A phenylalanine, flanked by a proline and a valine, sits in a loop of a minor capsid protein from Bacillales. That protein is the target, and the binder is a nanobody, numbered sequentially along its chain. Every structure and outcome here is computed, and none comes from an experiment.

Target: MVRPIPKQLLIHSVQYREYEQNERWGERWLDIVPVINVLVKPSTSLTVTATGEQVNSQSILFLDAKYSKPFVEMKEKSEVIFNGRTMKVNKVSPFYTFDGDLPHHYEVELI

Starting nanobody: QVQLQESGGGLVQPGGSLRLSCAASGTNVGAYSMGWYRQAPGKERELVASIYSDGDTSYAESVEGRFTISRDNVKNTLYLQMNSLKPEDTAMYYCRDMPSGSWGQGTQVTVSS

Backbone model:
Amino acid sequence: MVRPIPKQLLIHSVQYREYEQNERWGERWLDIVPVINVLVKPSTSLTVTATGEQVNSQSILFLDAKYSKPFVEMKEKSEVIFNGRTMKVNKVSPFYTFDGDLPHHYEVELI
Amino acid sequence: QVQLQESGGGLVQPGGSLRLSCAASGTNVGAYSMGWYRQAPGKERELVASIYSDGDTSYAESVEGRFTISRDNVKNTLYLQMNSLKPEDTAMYYCRDMPSGSWGQGTQVTVSS
């Protein structure tokens, strides 16, 4: 019913290092995973980090459930590398279909 | 709630084969991306193989040509066929439902002569 993001818009690839926090060991990042068929759109919006700091966002990253490889729920504080720039995942917003147990896409705010 | 249970690990000699299984509930293994990761002692957990909604697959360079990810949508089960095993493949292997971020509990693979 709800159509995927048109594939012709999903022209970017990023490298993704997922953040994990382990109460016993502290913080770590997993090995790099390439994520293809995404869209990175520039942004200049003021936003707030998880620790309450005000910063400017750099981009919004779109992942589509049908086309992105992999389709992954990115985690806050993860690193996203695009065109040699390392950005941090600040917020992850899932968007569901109307009958919606599964996300149709994610919008990922990068700072 | 997504539940993932790995099985099929064990002790095997170099050059041998194993087939790992991951029984899933609370998700559809055919709908989105699924993957196998591994973690050796003292190393970071790494993605080994992925399968995507359209059936395409990707592999880490260290295992390409030797490992095959697959799934059975009727049994709702993800598989990893591991051939030509090497001592370097010794690790705890985890399946993952990538959209939810859920992990299984892991199954140990030990490759030793």

Each round modifies the baseline, the best design so far.

## Round 1: CDR1 and CDR3

The binder receives Ala31Ser + Tyr32Ser + Gly101Thr. Tyr32 packs against target Ala65, Phe71 and Leu102 and hydrogen-bonds to the Pro103 backbone, while the other two contribute little contact. The result is likely a far poorer binder, with no reliable pose. Losing the ring is one possible cause, but the replacements cannot be separated.

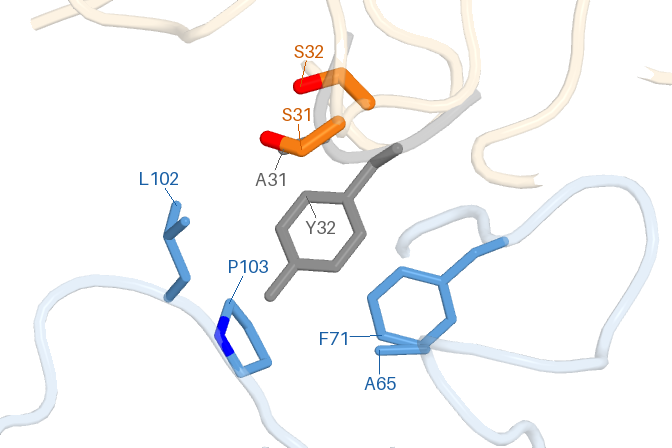
Tyr32Ser and Ala31Ser overlaid on the earlier pose near Ala65, Phe71 and Leu102, with old side chains gray, new ones orange and target residues blue. Here and below, any dashes link polar atoms that lie close in one sampled model; only those that persist from model to model count as bonds in the text.

## Round 2: Position 100

Ser100Arg replaces a CDR3 serine that only grazes target Glu73 and Lys75. Predicted affinity climbs, and this becomes the baseline. The arginine forms a salt bridge with target Asp101 and rests against Leu102, which probably outweighs Tyr32 losing contact with Phe71.

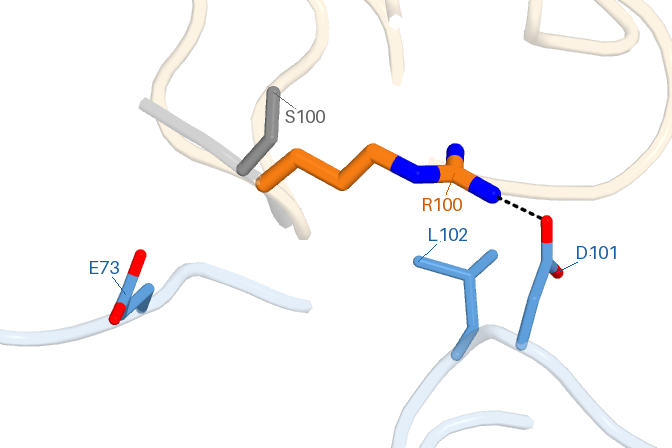
Ser100Arg near target Glu73, Asp101 and Leu102.

## Round 3: Larger rings

Tyr32Trp + Gly101Tyr enlarges a residue lying against target Ala65 and Leu102 and another brushing Glu73. Affinity probably sinks below the baseline. Trp32 keeps the same partners and Tyr101 meets target Lys75, so the contacts do not explain the decline.

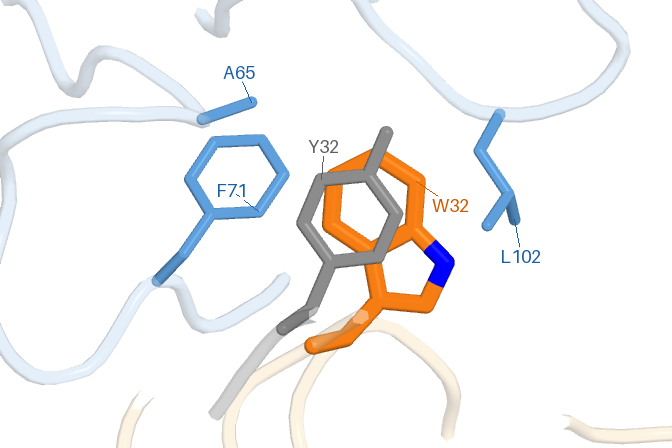
Tyr32Trp near target Ala65, Phe71 and Leu102.

## Round 4: Position 52

Tyr52Glu replaces a CDR2 ring resting on target Lys69 and Pro70. Once it is introduced, the nanobody is predicted to become a weaker binder. Glutamate touches both residues but gains no salt bridge, perhaps leaving the lost aromatic surface uncompensated.

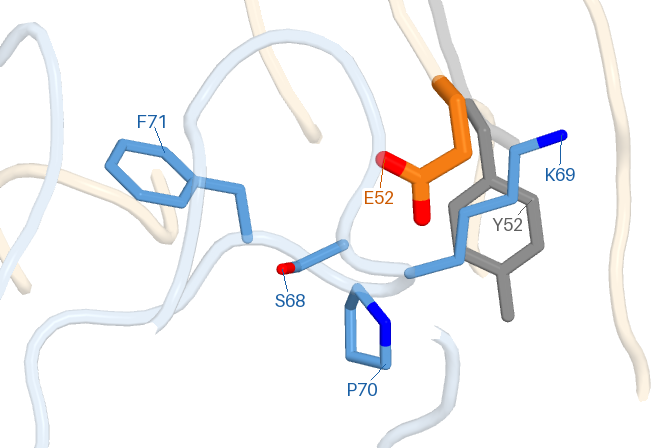
Tyr52Glu near target Lys69, Pro70 and Phe71.

## Round 5: Two arginines

Arg96Tyr + Arg100Tyr replaces the CDR3 partners of target Glu18 and Asp101, respectively. There is reason to expect much weaker binding, and no convincing complex emerges. Tyrosine can form neither salt bridge, though each loss's share is unknown.

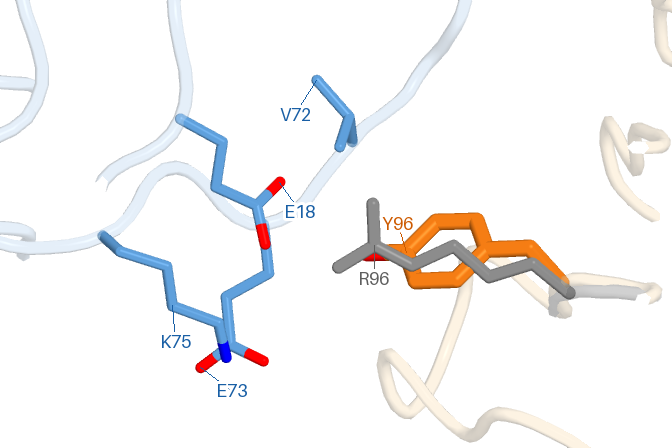
Arg96Tyr overlaid on the earlier pose near target Glu18, Glu73 and Lys75.

## Round 6: CDR2 and position 99

In Tyr52Gln + Asp56Gln + Pro99Arg, the first two original residues engage target Lys69. Pro99 lies against Phe71, its backbone hydrogen-bonded to Tyr106. The mutant should bind far less avidly, and its placement is uncertain. Losing Asp56's salt bridge or putting charge beside Phe71 could contribute.

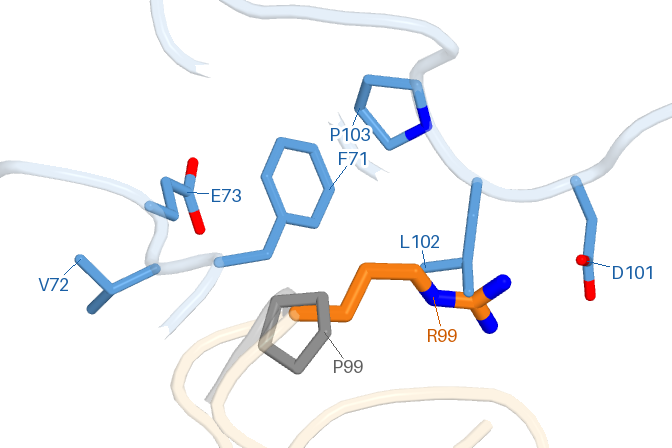
Pro99Arg overlaid on the earlier pose near target Phe71, Leu102 and Pro103.

## Round 7: Charge reversal

Arg100Asp reverses the charge paired with target Asp101. This is likely a far poorer binder, lacking a dependable pose. Since the original serine was tolerated, repulsion between the aspartates probably adds to the loss of the bridge.

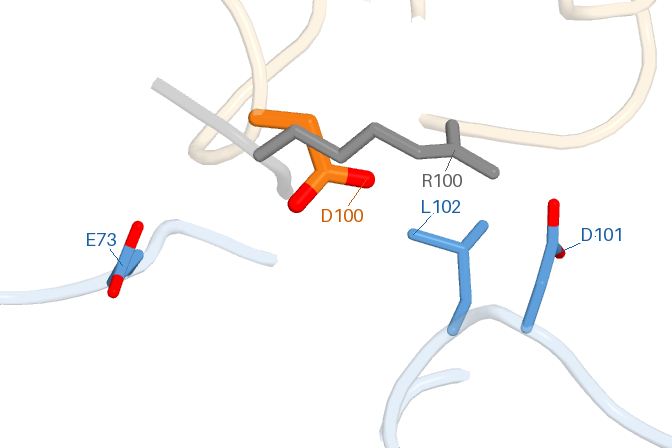
Arg100Asp overlaid on the earlier pose near target Glu73, Asp101 and Leu102.

## Round 8: Alanine at 33

Ser33Ala removes the hydroxyl from a CDR1 residue that touches target Pro70 and hydrogen-bonds to the Phe71 backbone. Predicted affinity falls steeply, and no pose is secure. So small a change points to the hydrogen bond.

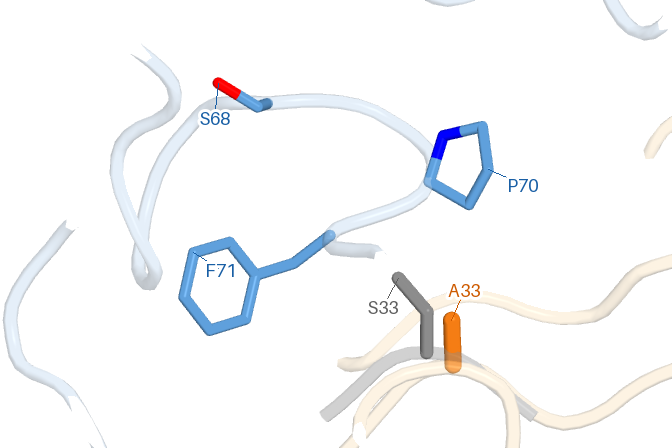
Ser33Ala near target Ser68, Pro70 and Phe71.

## Round 9: Valine at 33

Ser33Val offers target Pro70 more hydrophobic surface than the serine does. Affinity probably sinks far below the baseline, again without a reliable pose. Added carbon apparently cannot replace the hydroxyl.

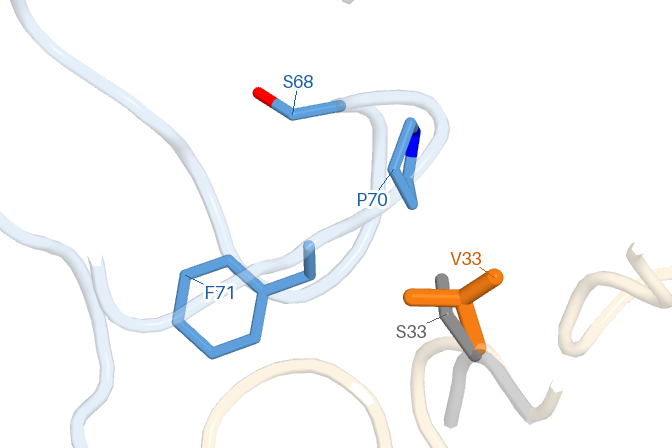
Ser33Val overlaid on the earlier pose near target Pro70 and Phe71.

## Round 10: Glycine at 33

Ser33Gly removes the side chain facing target Pro70 and Phe71. The nanobody is predicted to become a much weaker binder, with no settled placement. Glycine cannot crowd the site, which again implicates the missing bond.

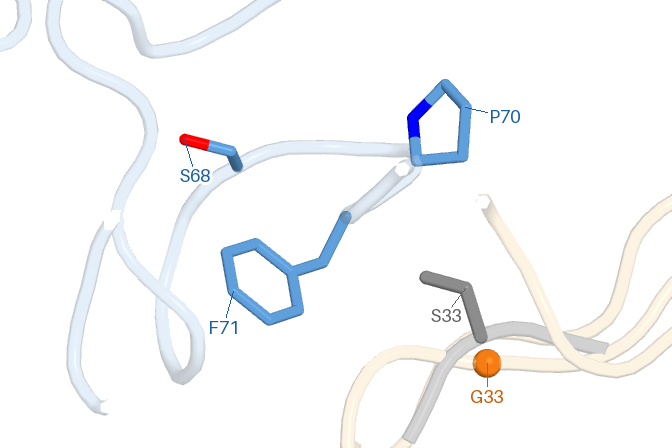
Ser33Gly overlaid on the earlier pose near target Pro70 and Phe71.

## Round 11: Arginine at 33

Ser33Arg puts a long hydrogen-bond donor where serine meets the target's Phe71 backbone. Much weaker binding is expected, and the pose is unresolved. The position seems to need a short polar group.

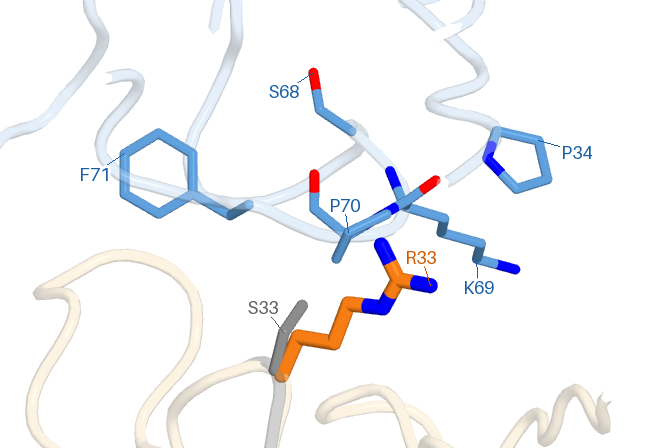
Ser33Arg overlaid on the earlier pose near target Lys69, Pro70 and Phe71.

## Round 12: Positions 53 and 99

Ser53Gln + Pro99Ile replaces a serine hydrogen-bonded to the target's Lys66 backbone and the proline against Phe71. The mutant should bind far less avidly, and it has no credible pose. Either larger side chain might fit poorly.

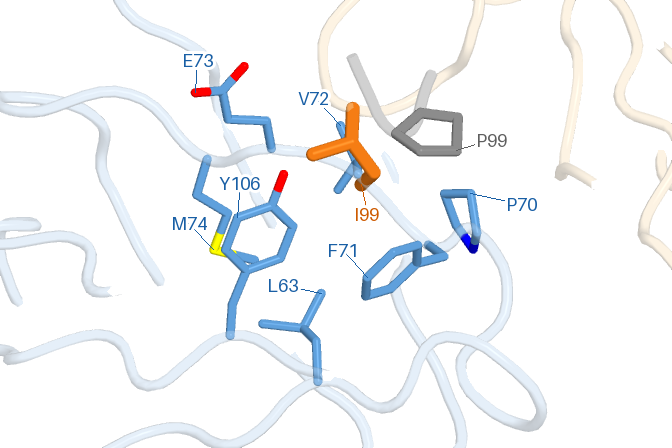
Pro99Ile overlaid on the earlier pose near target Phe71, Val72 and Tyr106.

## Round 13: Neighbors in CDR1

Tyr32Ala + Ser33Ile removes the ring beside target Ala65 and Leu102 and the hydroxyl beside Phe71. The result is likely a far poorer binder that cannot be placed reliably. Losing Ser33 could suffice, so this says little about position 32.

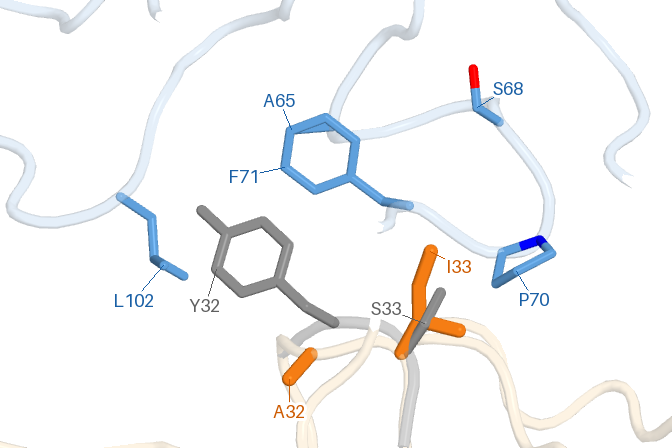
Ser33Ile and Tyr32Ala overlaid on the earlier pose near target Ala65, Phe71 and Leu102.

## Round 14: CDR2 and position 100

Tyr52Asp + Asp54Gly + Arg100Asn replaces the ring on target Lys69 and Pro70 and the residues bridging to Lys69 and Asp101. Predicted affinity drops sharply, leaving no trustworthy pose. The combined losses are a plausible cause.

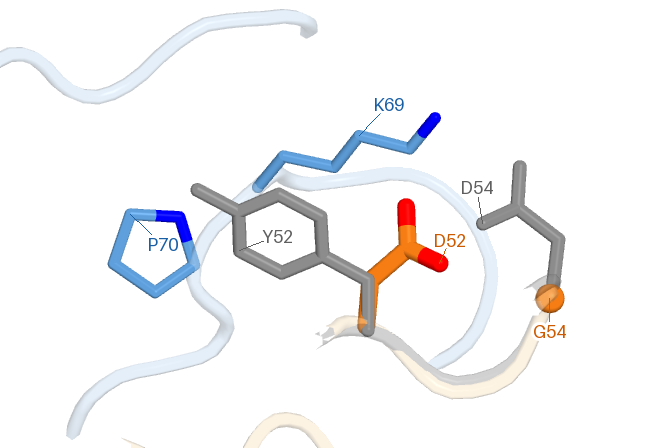
Tyr52Asp and Asp54Gly overlaid on the earlier pose near target Lys69 and Pro70.

## Round 15: Position 32

Tyr32Ser alone removes the ring touching target Ala65 and Leu102. Affinity probably rises above the baseline, and the replacement is kept. Ser32 makes no lasting contact, but binder Pro99 now reaches Leu102, perhaps using the vacated space. Unlike round 1, this design has Arg100 and leaves positions 31 and 101 unchanged, so context may explain the different result.

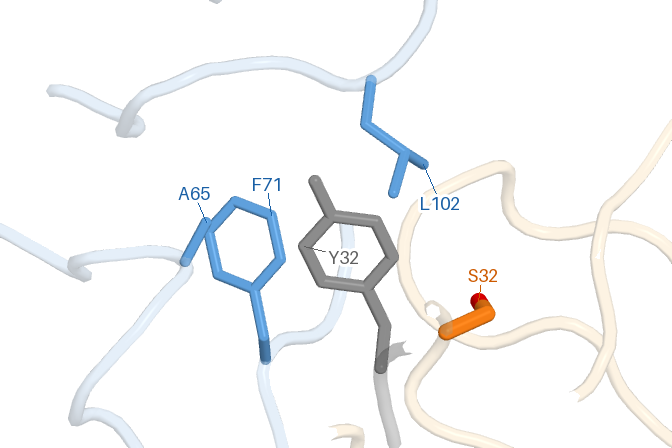
Tyr32Ser near target Ala65, Phe71 and Leu102.

## Round 16: Positions 52 and 99

Tyr52Glu + Pro99Val replaces the ring on target Lys69 and Pro70 and the proline contacting Phe71, Leu102 and Tyr106. The nanobody is predicted to become a tighter binder, and both replacements are kept.

Glu52 retains the ring's partners and adds a hydrogen bond to the Phe71 backbone. Val99 packs against Phe71 and Pro103. These gains may outweigh the lost Tyr106 bond and the lost bridge from binder Asp54 to Lys69. Glu52 fared worse in round 4, so its value may depend on Val99 or Ser32.

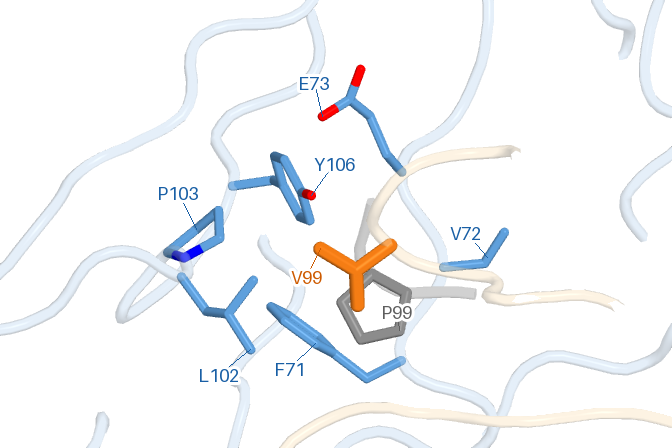
Pro99Val near target Phe71, Leu102, Pro103 and Tyr106.

## Round 17: Two threonines

Asn28Thr + Gly101Thr changes a CDR1 residue with no stable contact and a glycine skimming target Lys75. Binding is expected to be neither stronger nor weaker, so the baseline stands. Thr28 stays uninvolved, and Thr101 meets target Glu73, apparently to little net effect.

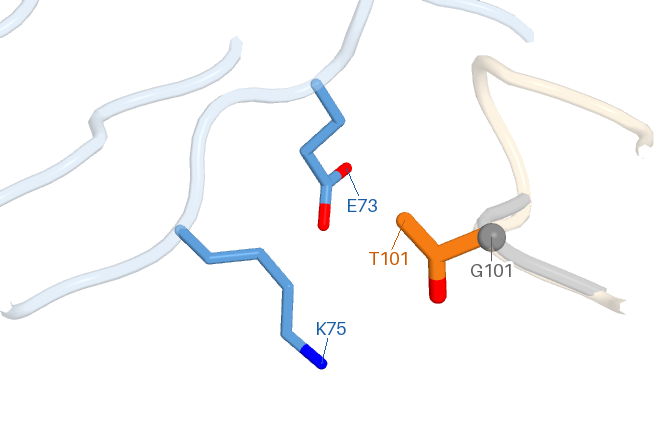
Gly101Thr near target Glu73 and Lys75.

## Round 18: Three loops

Ala31Ser + Asp54Gln + Gly101Thr replaces residues in marginal contact with target Leu102, Lys66 and Lys75, respectively. The mutant should bind far more avidly, and it becomes the baseline.

Ser31 remains peripheral, Gln54 packs against Lys66, and Thr101 hydrogen-bonds to Lys75. Binder Asp56 loses its bridge to Lys69, but framework Arg45 gains one to target Glu20 and contacts Trp25 and Leu30. The nanobody may have settled into a broader interface, though no single replacement can take the credit.

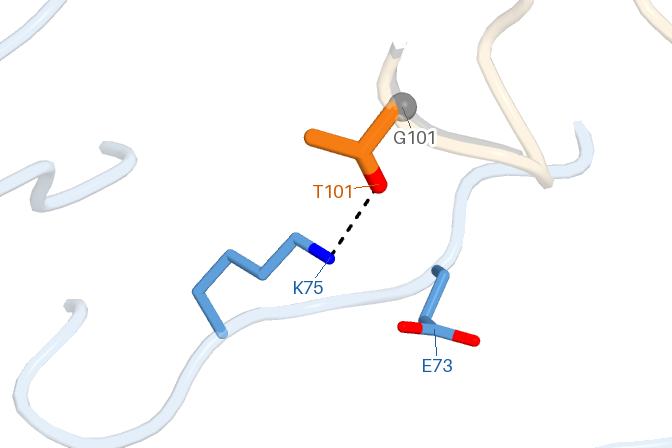
Gly101Thr beside target Glu73 and Lys75.

## Round 19: Along CDR2

Ser50Arg + Thr57Ala + Ser58Phe alters three residues at the fringe of target Lys69 and Pro70. This is likely a far poorer binder, with no dependable pose. Crowding, or positive charge near Lys69, might be responsible.

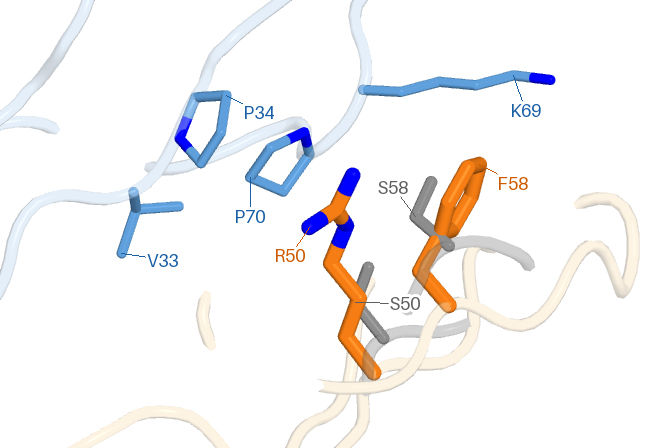
Ser50Arg and Ser58Phe near target Val33, Lys69 and Pro70.

## What the target favors

The best design comes from round 18. It has a confidently modelled interface and is predicted to bind far better than the start. It carries Ala31Ser + Tyr32Ser + Tyr52Glu + Asp54Gln + Pro99Val + Ser100Arg + Gly101Thr, which includes all three replacements from round 1.

Final nanobody: QVQLQESGGGLVQPGGSLRLSCAASGTNVGSSSMGWYRQAPGKERELVASIESQGDTSYAESVEGRFTISRDNVKNTLYLQMNSLKPEDTAMYYCRDMVRTSWGQGTQVTVSS

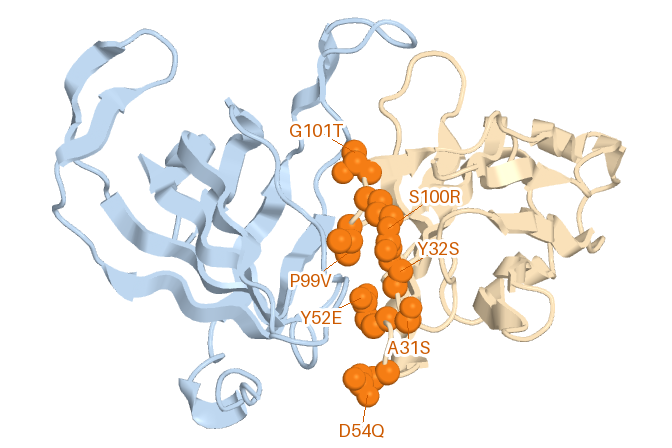
The final complex, with the target pale blue, the binder pale orange and changed side chains as orange spheres.

The predictions favor a binder that grips the target's Phe71 loop. Ser33 and Glu52 hydrogen-bond to that backbone, while hydrophobic Met98 and Val99 cover Pro70, Phe71, Val72, Leu102 and Pro103. Around this core, they favor arginines at 96 and 100 for target Glu18 and Asp101, and a small serine at 32 once Arg100 is present. Polar Gln54 and Thr101 appear to suit target Lys66 and Lys75, although their support comes from a combination.

The framework supplies a second patch, never varied directly. Binder Tyr37, Tyr94 and Trp103 pack against target Trp25 or Leu30, and Glu44 and Arg45 pair with target Arg17 and Glu20.

The predictions argue most clearly against replacing Ser33 or placing an acid at 100. More tentatively, they disfavor large rings at 32 and 101 together, and added bulk at 50 and 58.